Fitting a minibinder to the ribonuclease P protein

The target is the protein component of ribonuclease P from an Alphaproteobacteria bacterium, and the binder is an 84-residue minibinder. All structures and binding outcomes here are computed predictions, with nothing measured.

Target sequence: MGRKLETLKVRTDFLRVAGGGRRAAGRGLVVQAAPRPHQPSGAARIRVGFTASRKVGNAVVRNRAKRRLRAAAASVLPALGQPGTDYVLIARAGTADRPFAELVADLEAALRRIGGGGAPRPSGAGRASLSHEASGEAHQARH

Starting design: DDDDDVDLDDFDEAFMDVIEDFFELVDENNLSARQTRELARRFAKQYRRIIRAAKESGGSSEEALARELLYILRQTYREVIAQQ

Structure prediction before any mutation:
């Protein structure tokens, strides 16, 4: 059981996520994510928006692609999405016809690369940042 | 709502073309995360201005609006890369 999804509707929020967030592409979609610009309140909900440009196809193809992305998001984001995060899913030419299980797998893989519910990206490797270590723990704020 | 004055259902297709062109610019030119954020921030201000003007004038055609938005996106891109 996962969190409820809200729809991202304000167009400049799509632009904010596109410009300020993290991005990962799969074969059936592109995923973008950014934190909400204000403090989460209450349940720290997840918001998701869907886009399908004219380059994807005609209106029938675009609507089918968006419906399929909406279903994939509902299947995946409640469990793997980060609370208080805005997501935008972008259709690609093959989204409408890609097997649904593959579309779900694409989204899951993209979320892992973004860090949206999998293991955090390891930044604790002590390689390049040890030059400022006095005590051996180099992963704090630098001075 | 607060900033929903830019929520124009009649212009969804124009917006979708613009967001796709945004990503093509970022990908084809290998923009950094900082450049991408600056492009998005500057363009969002222009987008709000243009859409508000279109609503107040009683509506531009979607085709004319898309052309204006794409033109401004490209000009904004040039400004961002020129500030390197």
């Amino acid at each position: 059981m996962g969190r409820k999804l809200e729809t991202l509707k304000v167009r400049t929020d799509f632009l904010r996520v596109a410009g300020g967030g993290r991005r990962a592409a799969g074969r059936g979609l592109v995923v973008q994510a950014a934190p909400r610009p204000h403090q989460p309140s209450g349940a720290a909900r997840i918001r998701v928006g869907f886009t399908a440009s004219r380059k994807v196809g005609n209106a029938v193809v675009r609507n089918r692609a968006k419906r399929r992305l909406r279903a994939a998001a509902a299947s995946v984001l409640p469990a793997l999405g980060q609370p208080g995060t805005d997501y935008v899913l972008i259709a690609r030419a093959g989204t409408a016809d890609r097997p649904f299980a593959e579309l779900v797998a694409d989204l899951e893989a993209a979320l892992r690369r973004i860090g949206g519910g999998g293991a955090p990206r390891p930044s604790g490797a002590g390689r390049a940042s040890l030059s400022h270590e006095a005590s051996g723990e180099a992963h704090q704020a630098r001075h | 709502d607060d900033d929903d004055d830019v929520d124009l259902d009649d212009f969804d297709e124009a917006f979708m073309d613009v967001i796709e062109d945004f990503f093509e610019l970022v990908d084809e030119n290998n923009l950094s995360a900082r450049q991408t954020r600056e492009l998005a921030r500057r363009f969002a201000k222009q987008y709000r201005r243009i859409i508000r003007a279109a609503k107040e004038s009683g509506g531009s055609s979607e085709e004319a609006l898309a052309r204006e938005l794409l033109y401004i996106l490209r000009q904004t891109y040039r400004e961002v890369i020129a500030q390197q």

The binder's first helix makes most of the contacts. Its Asp12, Glu13, Asp17, Glu24 and Asp27 form salt bridges with the target's Arg11, Arg62, Arg54, Lys55 and Arg23, respectively. Between them, its Phe15, Met16, Ile19, Phe22 and Phe23 cover a surface that includes target Arg11, Leu15, Ala18, Thr51 and Ile90. The second helix rests against target Thr12 and Leu15. Each trial edits the binder and is compared with the working design, the best so far.

Problem. Say whether p.Met16Asp, in the first helix, hurts or helps predicted binding.

Solution. It helps greatly, and becomes the working design. Met16 lay against target Thr51. The aspartate keeps that contact, hydrogen-bonds to the backbone of target Ala52 and forms a salt bridge with target Lys66. A carboxylate seems to satisfy polar groups that methionine left unused.

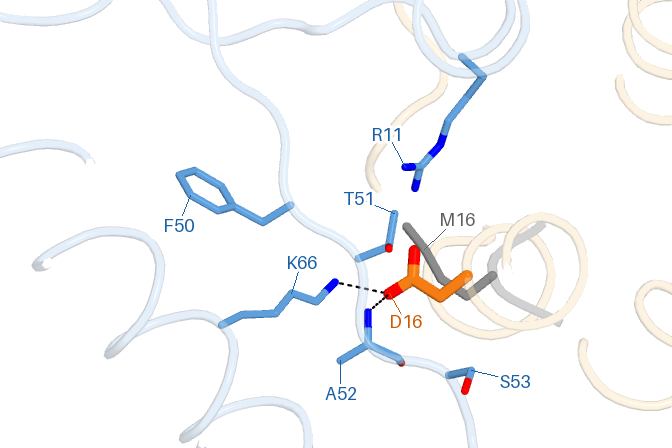
The p.Met16Asp edit near target Thr51, Ala52 and Lys66, with the old side chain gray, the new one orange and target residues blue. Dashes in these pictures mark polar contacts in a single prediction; a bond that most other predictions lack is treated as absent in the text.

Problem. After p.Ala44Leu, in the second helix, does predicted binding go down?

Solution. Yes, steeply. Ala44 sat against target Leu15. Leucine touches both that residue and target Thr12, but the binder shifts, parting its Asp12 from target Arg11 and its Asp16 from target Ala52. There is probably too little room for the larger side chain.

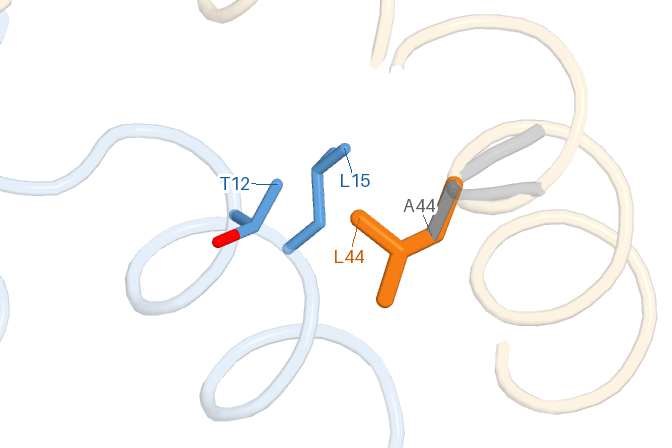
The p.Ala44Leu edit beside target Thr12 and Leu15, with the old binder laid onto the new pose.

Problem. Would the first-helix variant p.Asp12Ile be expected to bind less well than the working design?

Solution. Yes, less well. The salt bridge to target Arg11 disappears, and isoleucine only grazes target Arg11 and Lys66. Hydrocarbon seems a poor substitute for an acid beside these positive charges.

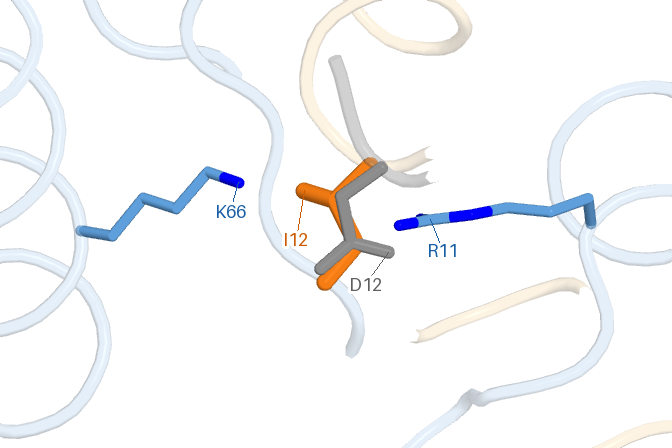
The p.Asp12Ile edit near target Arg11 and Lys66, with the old binder laid onto the new pose.

Problem. Briefly, what does p.Glu13Asn, in the first helix, do to predicted binding?

Solution. It improves it, and joins p.Met16Asp in the working design. Glu13 formed a salt bridge with target Arg62. Asn13 still rests against that arginine, with a backbone hydrogen bond, while binder Asp17 takes over the salt bridge. A neutral residue here may free the arginine for a better-placed partner.

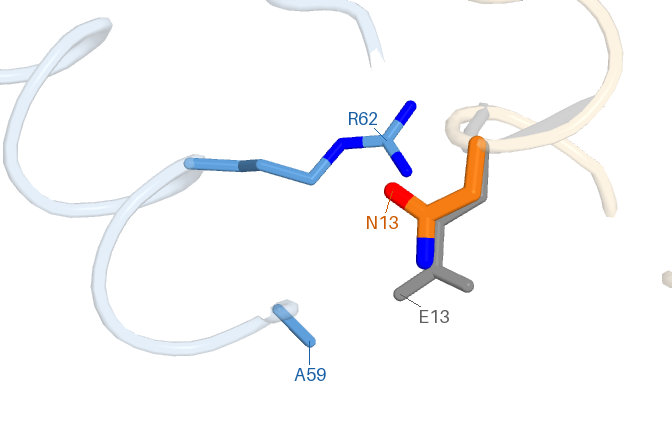
The p.Glu13Asn edit beside target Ala59 and Arg62.

Problem. Does p.Asp17Glu, one helical turn along, hurt or help modelled binding?

Solution. It hurts badly. Asp17 paired with target Arg54 and Arg62 and hydrogen-bonded to the Arg54 backbone. Glutamate keeps the Arg54 salt bridge but loses the other links, and binder Asn13 also leaves target Arg62. The charge is unchanged, so the extra methylene probably misplaces the carboxylate.

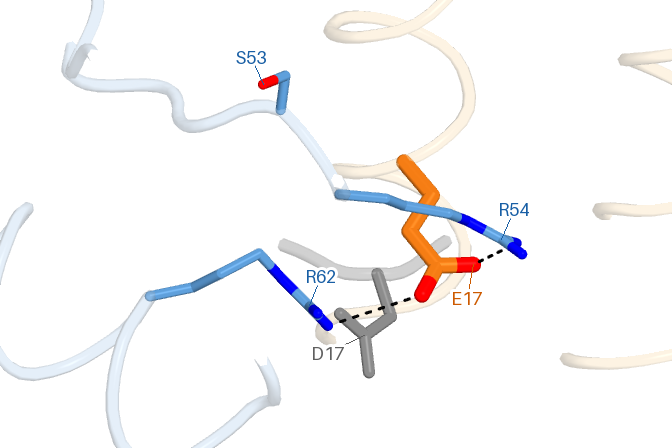
The p.Asp17Glu edit near target Ser53, Arg54 and Arg62.

Problem. After p.Asn13Asp, back at position 13, does computed binding go down?

Solution. Yes, it does. The aspartate trades the backbone hydrogen bond for a salt bridge with target Arg62, and binder Asp17 loses its own bridge to that arginine. Both acids tried here fare worse than asparagine, which suggests that they compete with Asp17.

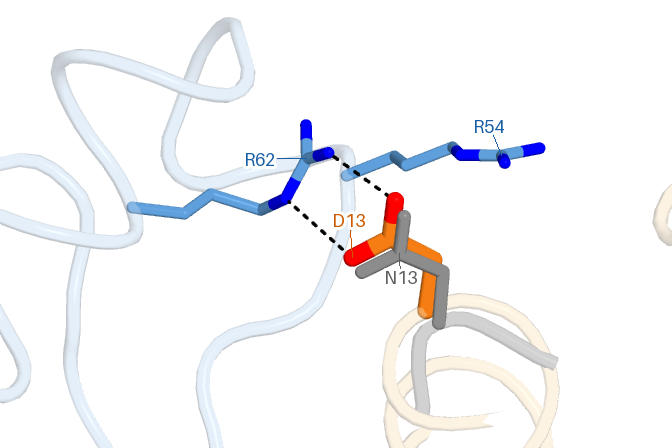
The p.Asn13Asp edit near target Arg54 and Arg62, with the old binder laid onto the new pose.

Problem. Would the second-helix variant p.Phe43Leu be predicted to bind less well?

Solution. Yes, it would. Leucine touches target Leu15 as phenylalanine did, but the pose moves and binder Tyr47 loses hold of that target residue. The larger ring may help keep the second helix seated.

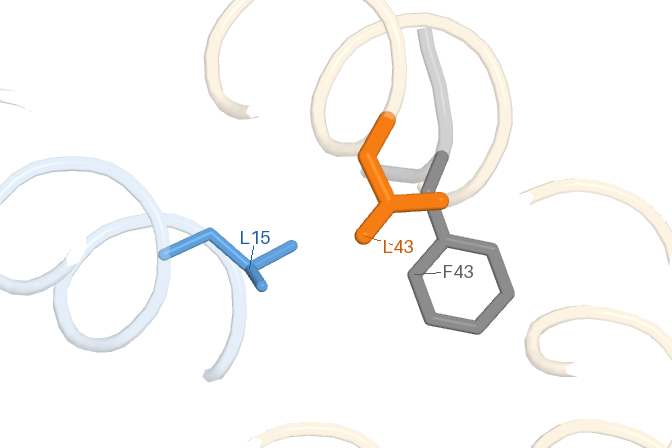
The p.Phe43Leu edit beside target Leu15.

Problem. In brief, how does p.Phe22Met, in the first helix, affect predicted binding?

Solution. It has no clear effect, and the working design keeps Phe22. The ring lay over target Ala18 and Gly19, whereas methionine only brushes target Leu15 and Ala18. Binder Ile19 gains contact with target Phe14, Thr51 and Ile90, perhaps offsetting this and the loss of links to target Arg62.

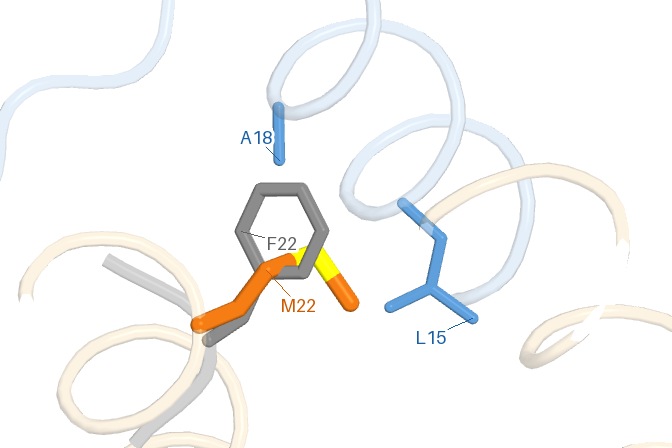
The p.Phe22Met edit near target Leu15 and Ala18, with the old binder laid onto the new pose.

Problem. Say whether p.Phe22Tyr, at the same position, hurts or helps predicted binding.

Solution. It hurts a great deal. Tyrosine still touches target Ala18 and adds a hydrogen bond to the backbone of target Leu15. However, binder Phe15 and Ala44 come off that leucine, and binder Arg37 loses its backbone hydrogen bond with target Gly19. Since methionine is tolerated, accommodating the hydroxyl may be what disturbs the neighbors.

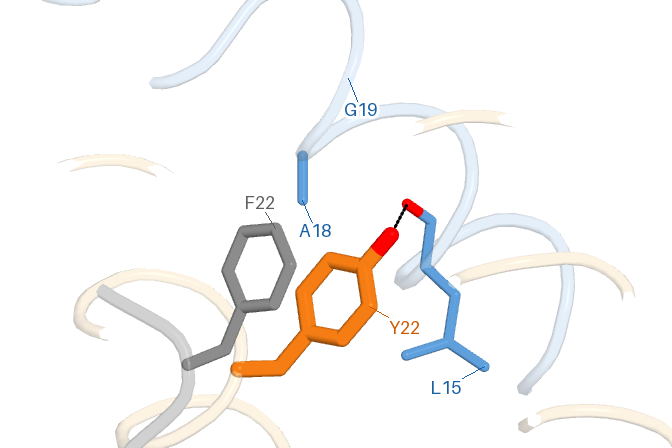
The p.Phe22Tyr edit beside target Leu15, Ala18 and Gly19.

Problem. After p.Phe15Leu, in the first helix, does modelled binding fall?

Solution. Yes, sharply. The phenylalanine spanned target Arg11, Phe14 and Leu15, but its replacement reaches only Arg11. Binder Ala44 also loses touch with target Leu15, and a new salt bridge from binder Asp16 to target Arg11 does not compensate. Leucine appears too small to fill this hydrophobic space.

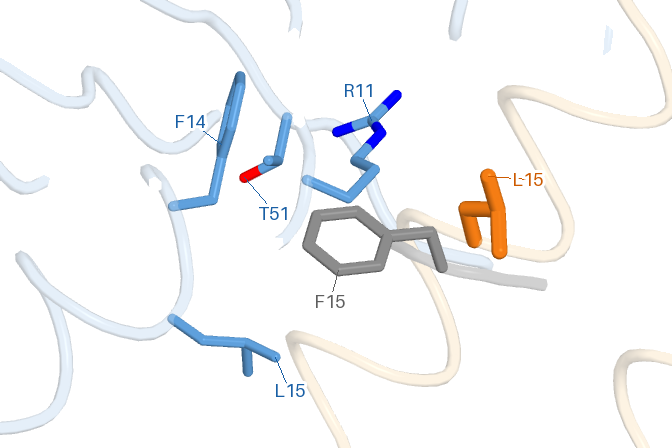
The p.Phe15Leu edit among target Arg11, Phe14, Leu15 and Thr51.

Problem. Would the first-helix variant p.Asp17Met be expected to bind less well?

Solution. Yes, much less well. Methionine lies along target Arg54 but makes neither the salt bridges to Arg54 and Arg62 nor the backbone hydrogen bond. Together with the glutamate result, this suggests that the position needs both the charge and the short reach of aspartate.

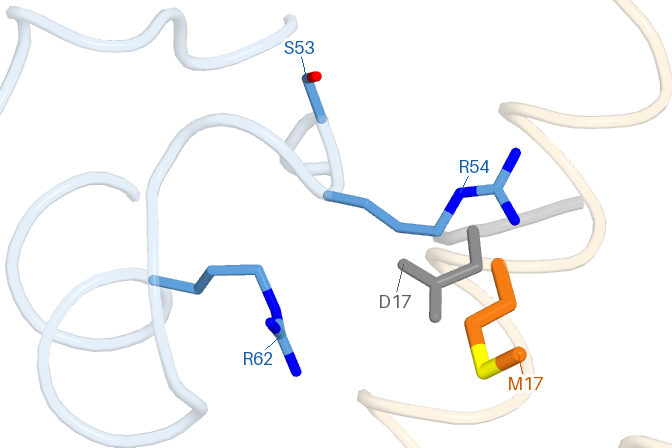
The p.Asp17Met edit near target Ser53, Arg54 and Arg62.

Problem. Briefly, what does p.Phe11Glu, in the loop before the first helix, do to computed binding?

Solution. It impairs it severely. Phe11 only skimmed target Arg11, and glutamate finds no lasting partner. The binder shifts, losing hydrogen bonds to target Arg62 and Gly19 and the salt bridge from its Asp17 to Arg62. The ring's faint contact cannot explain this, though it may support the binder's own fold.

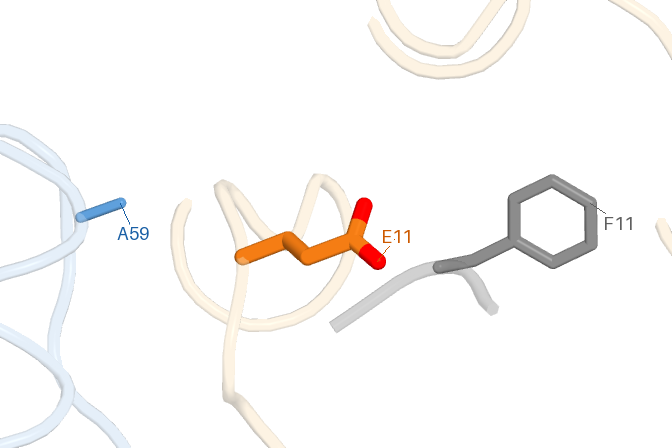
The p.Phe11Glu edit with target Ala59, the old binder laid onto the new pose.

Problem. Does p.Ala33Arg, in the second helix, hurt or help predicted binding?

Solution. Neither, and the edit is not kept. Both side chains make only glancing contact with target Gly19. The position probably faces enough solvent to accept a long, charged residue.

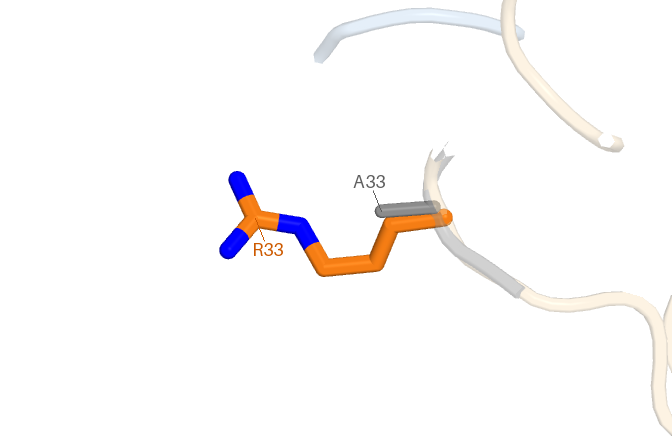
The p.Ala33Arg edit, with no target residue close enough to draw.

Problem. After p.Leu8Asp, in the amino-terminal loop, does predicted binding go down?

Solution. No, it stays about level, and Leu8 remains. The leucine touched target Lys9 and Arg11, with a backbone hydrogen bond to the latter, while aspartate makes no persistent contact. These loop contacts apparently contribute little.

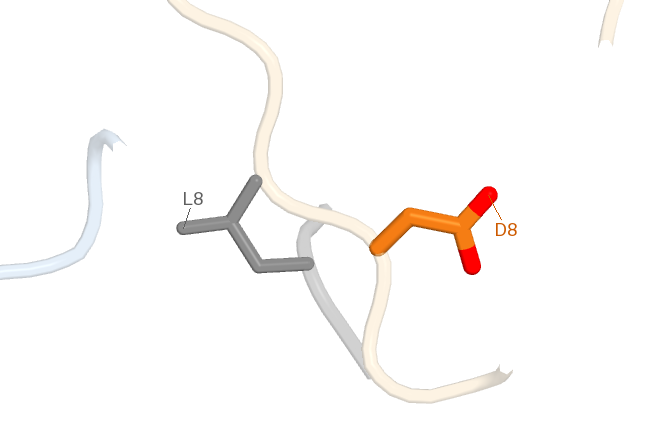
The p.Leu8Asp edit, with the old binder laid onto the new pose and no target residue close enough to draw.

Problem. Would the second-helix variant p.Tyr47Pro be predicted to bind less well?

Solution. Yes, far less well. Tyr47 leaned on target Arg11 and Leu15, and proline holds neither. The pose changes, pulling binder Phe23 from target Gln32 and Ile90, and binder Asp27 from target Arg23. Proline both removes the ring and tends to distort helices, so either could be responsible.

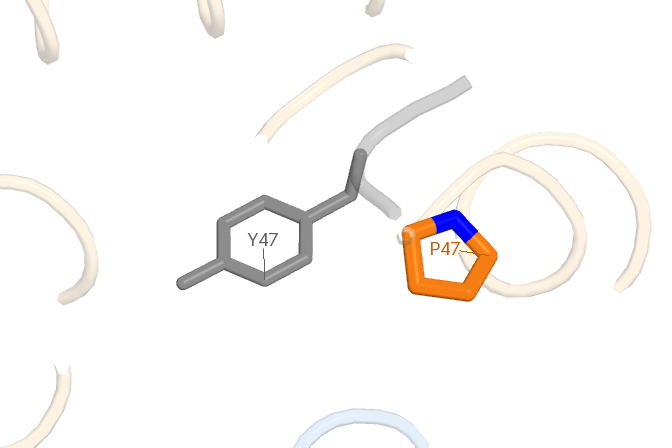
The p.Tyr47Pro edit, with the old binder laid onto the new pose and no target residue close enough to draw.

Problem. In brief, how does p.Asp12Glu, in the first helix, affect modelled binding?

Solution. It makes little difference, and Asp12 stays. The salt bridge switches from target Arg11 to target Lys66. Given the loss with isoleucine, the acid seems to matter more than which partner it finds.

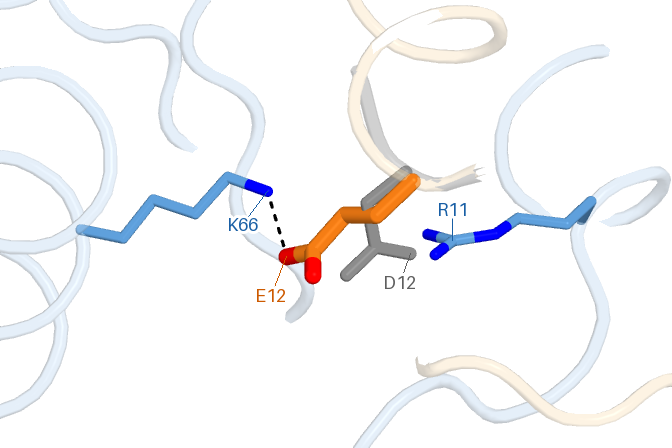
The p.Asp12Glu edit near target Arg11 and Lys66.

The best design overall is p.Glu13Asn/p.Met16Asp. It has a confidently modelled interface and is predicted to bind far better than the starting design.

Final design: DDDDDVDLDDFDNAFDDVIEDFFELVDENNLSARQTRELARRFAKQYRRIIRAAKESGGSSEEALARELLYILRQTYREVIAQQ

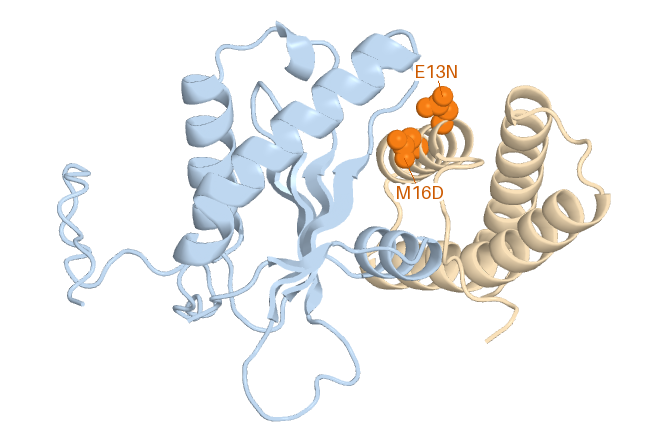
The final complex, with the target pale blue, the binder pale orange and the changed side chains as orange spheres.

Against this target, the predictions favor carefully placed acids on the binder's first helix. Asp16 meets target Lys66 and the Ala52 backbone, while Asp17 meets target Arg54 and Arg62. Position 12 accepts either acid, and position 13 does better with neutral asparagine. Binder Glu20, Phe23 and Asp27 extend the interface toward target Lys55, Ile90 and Arg23, though they were not varied.

Around target Leu15, the predictions favor close hydrophobic packing, with aromatic rings at binder positions 15, 43 and 47, a small alanine at 44, and phenylalanine or methionine at 22. Phe11 is worth keeping despite its faint contact, whereas positions 8 and 33 tolerate the changes tried. The predictions argue against longer side chains at 17 or 44, leucine at 15 or 43, tyrosine at 22, proline at 47, isoleucine at 12, and an acid at 11 or 13.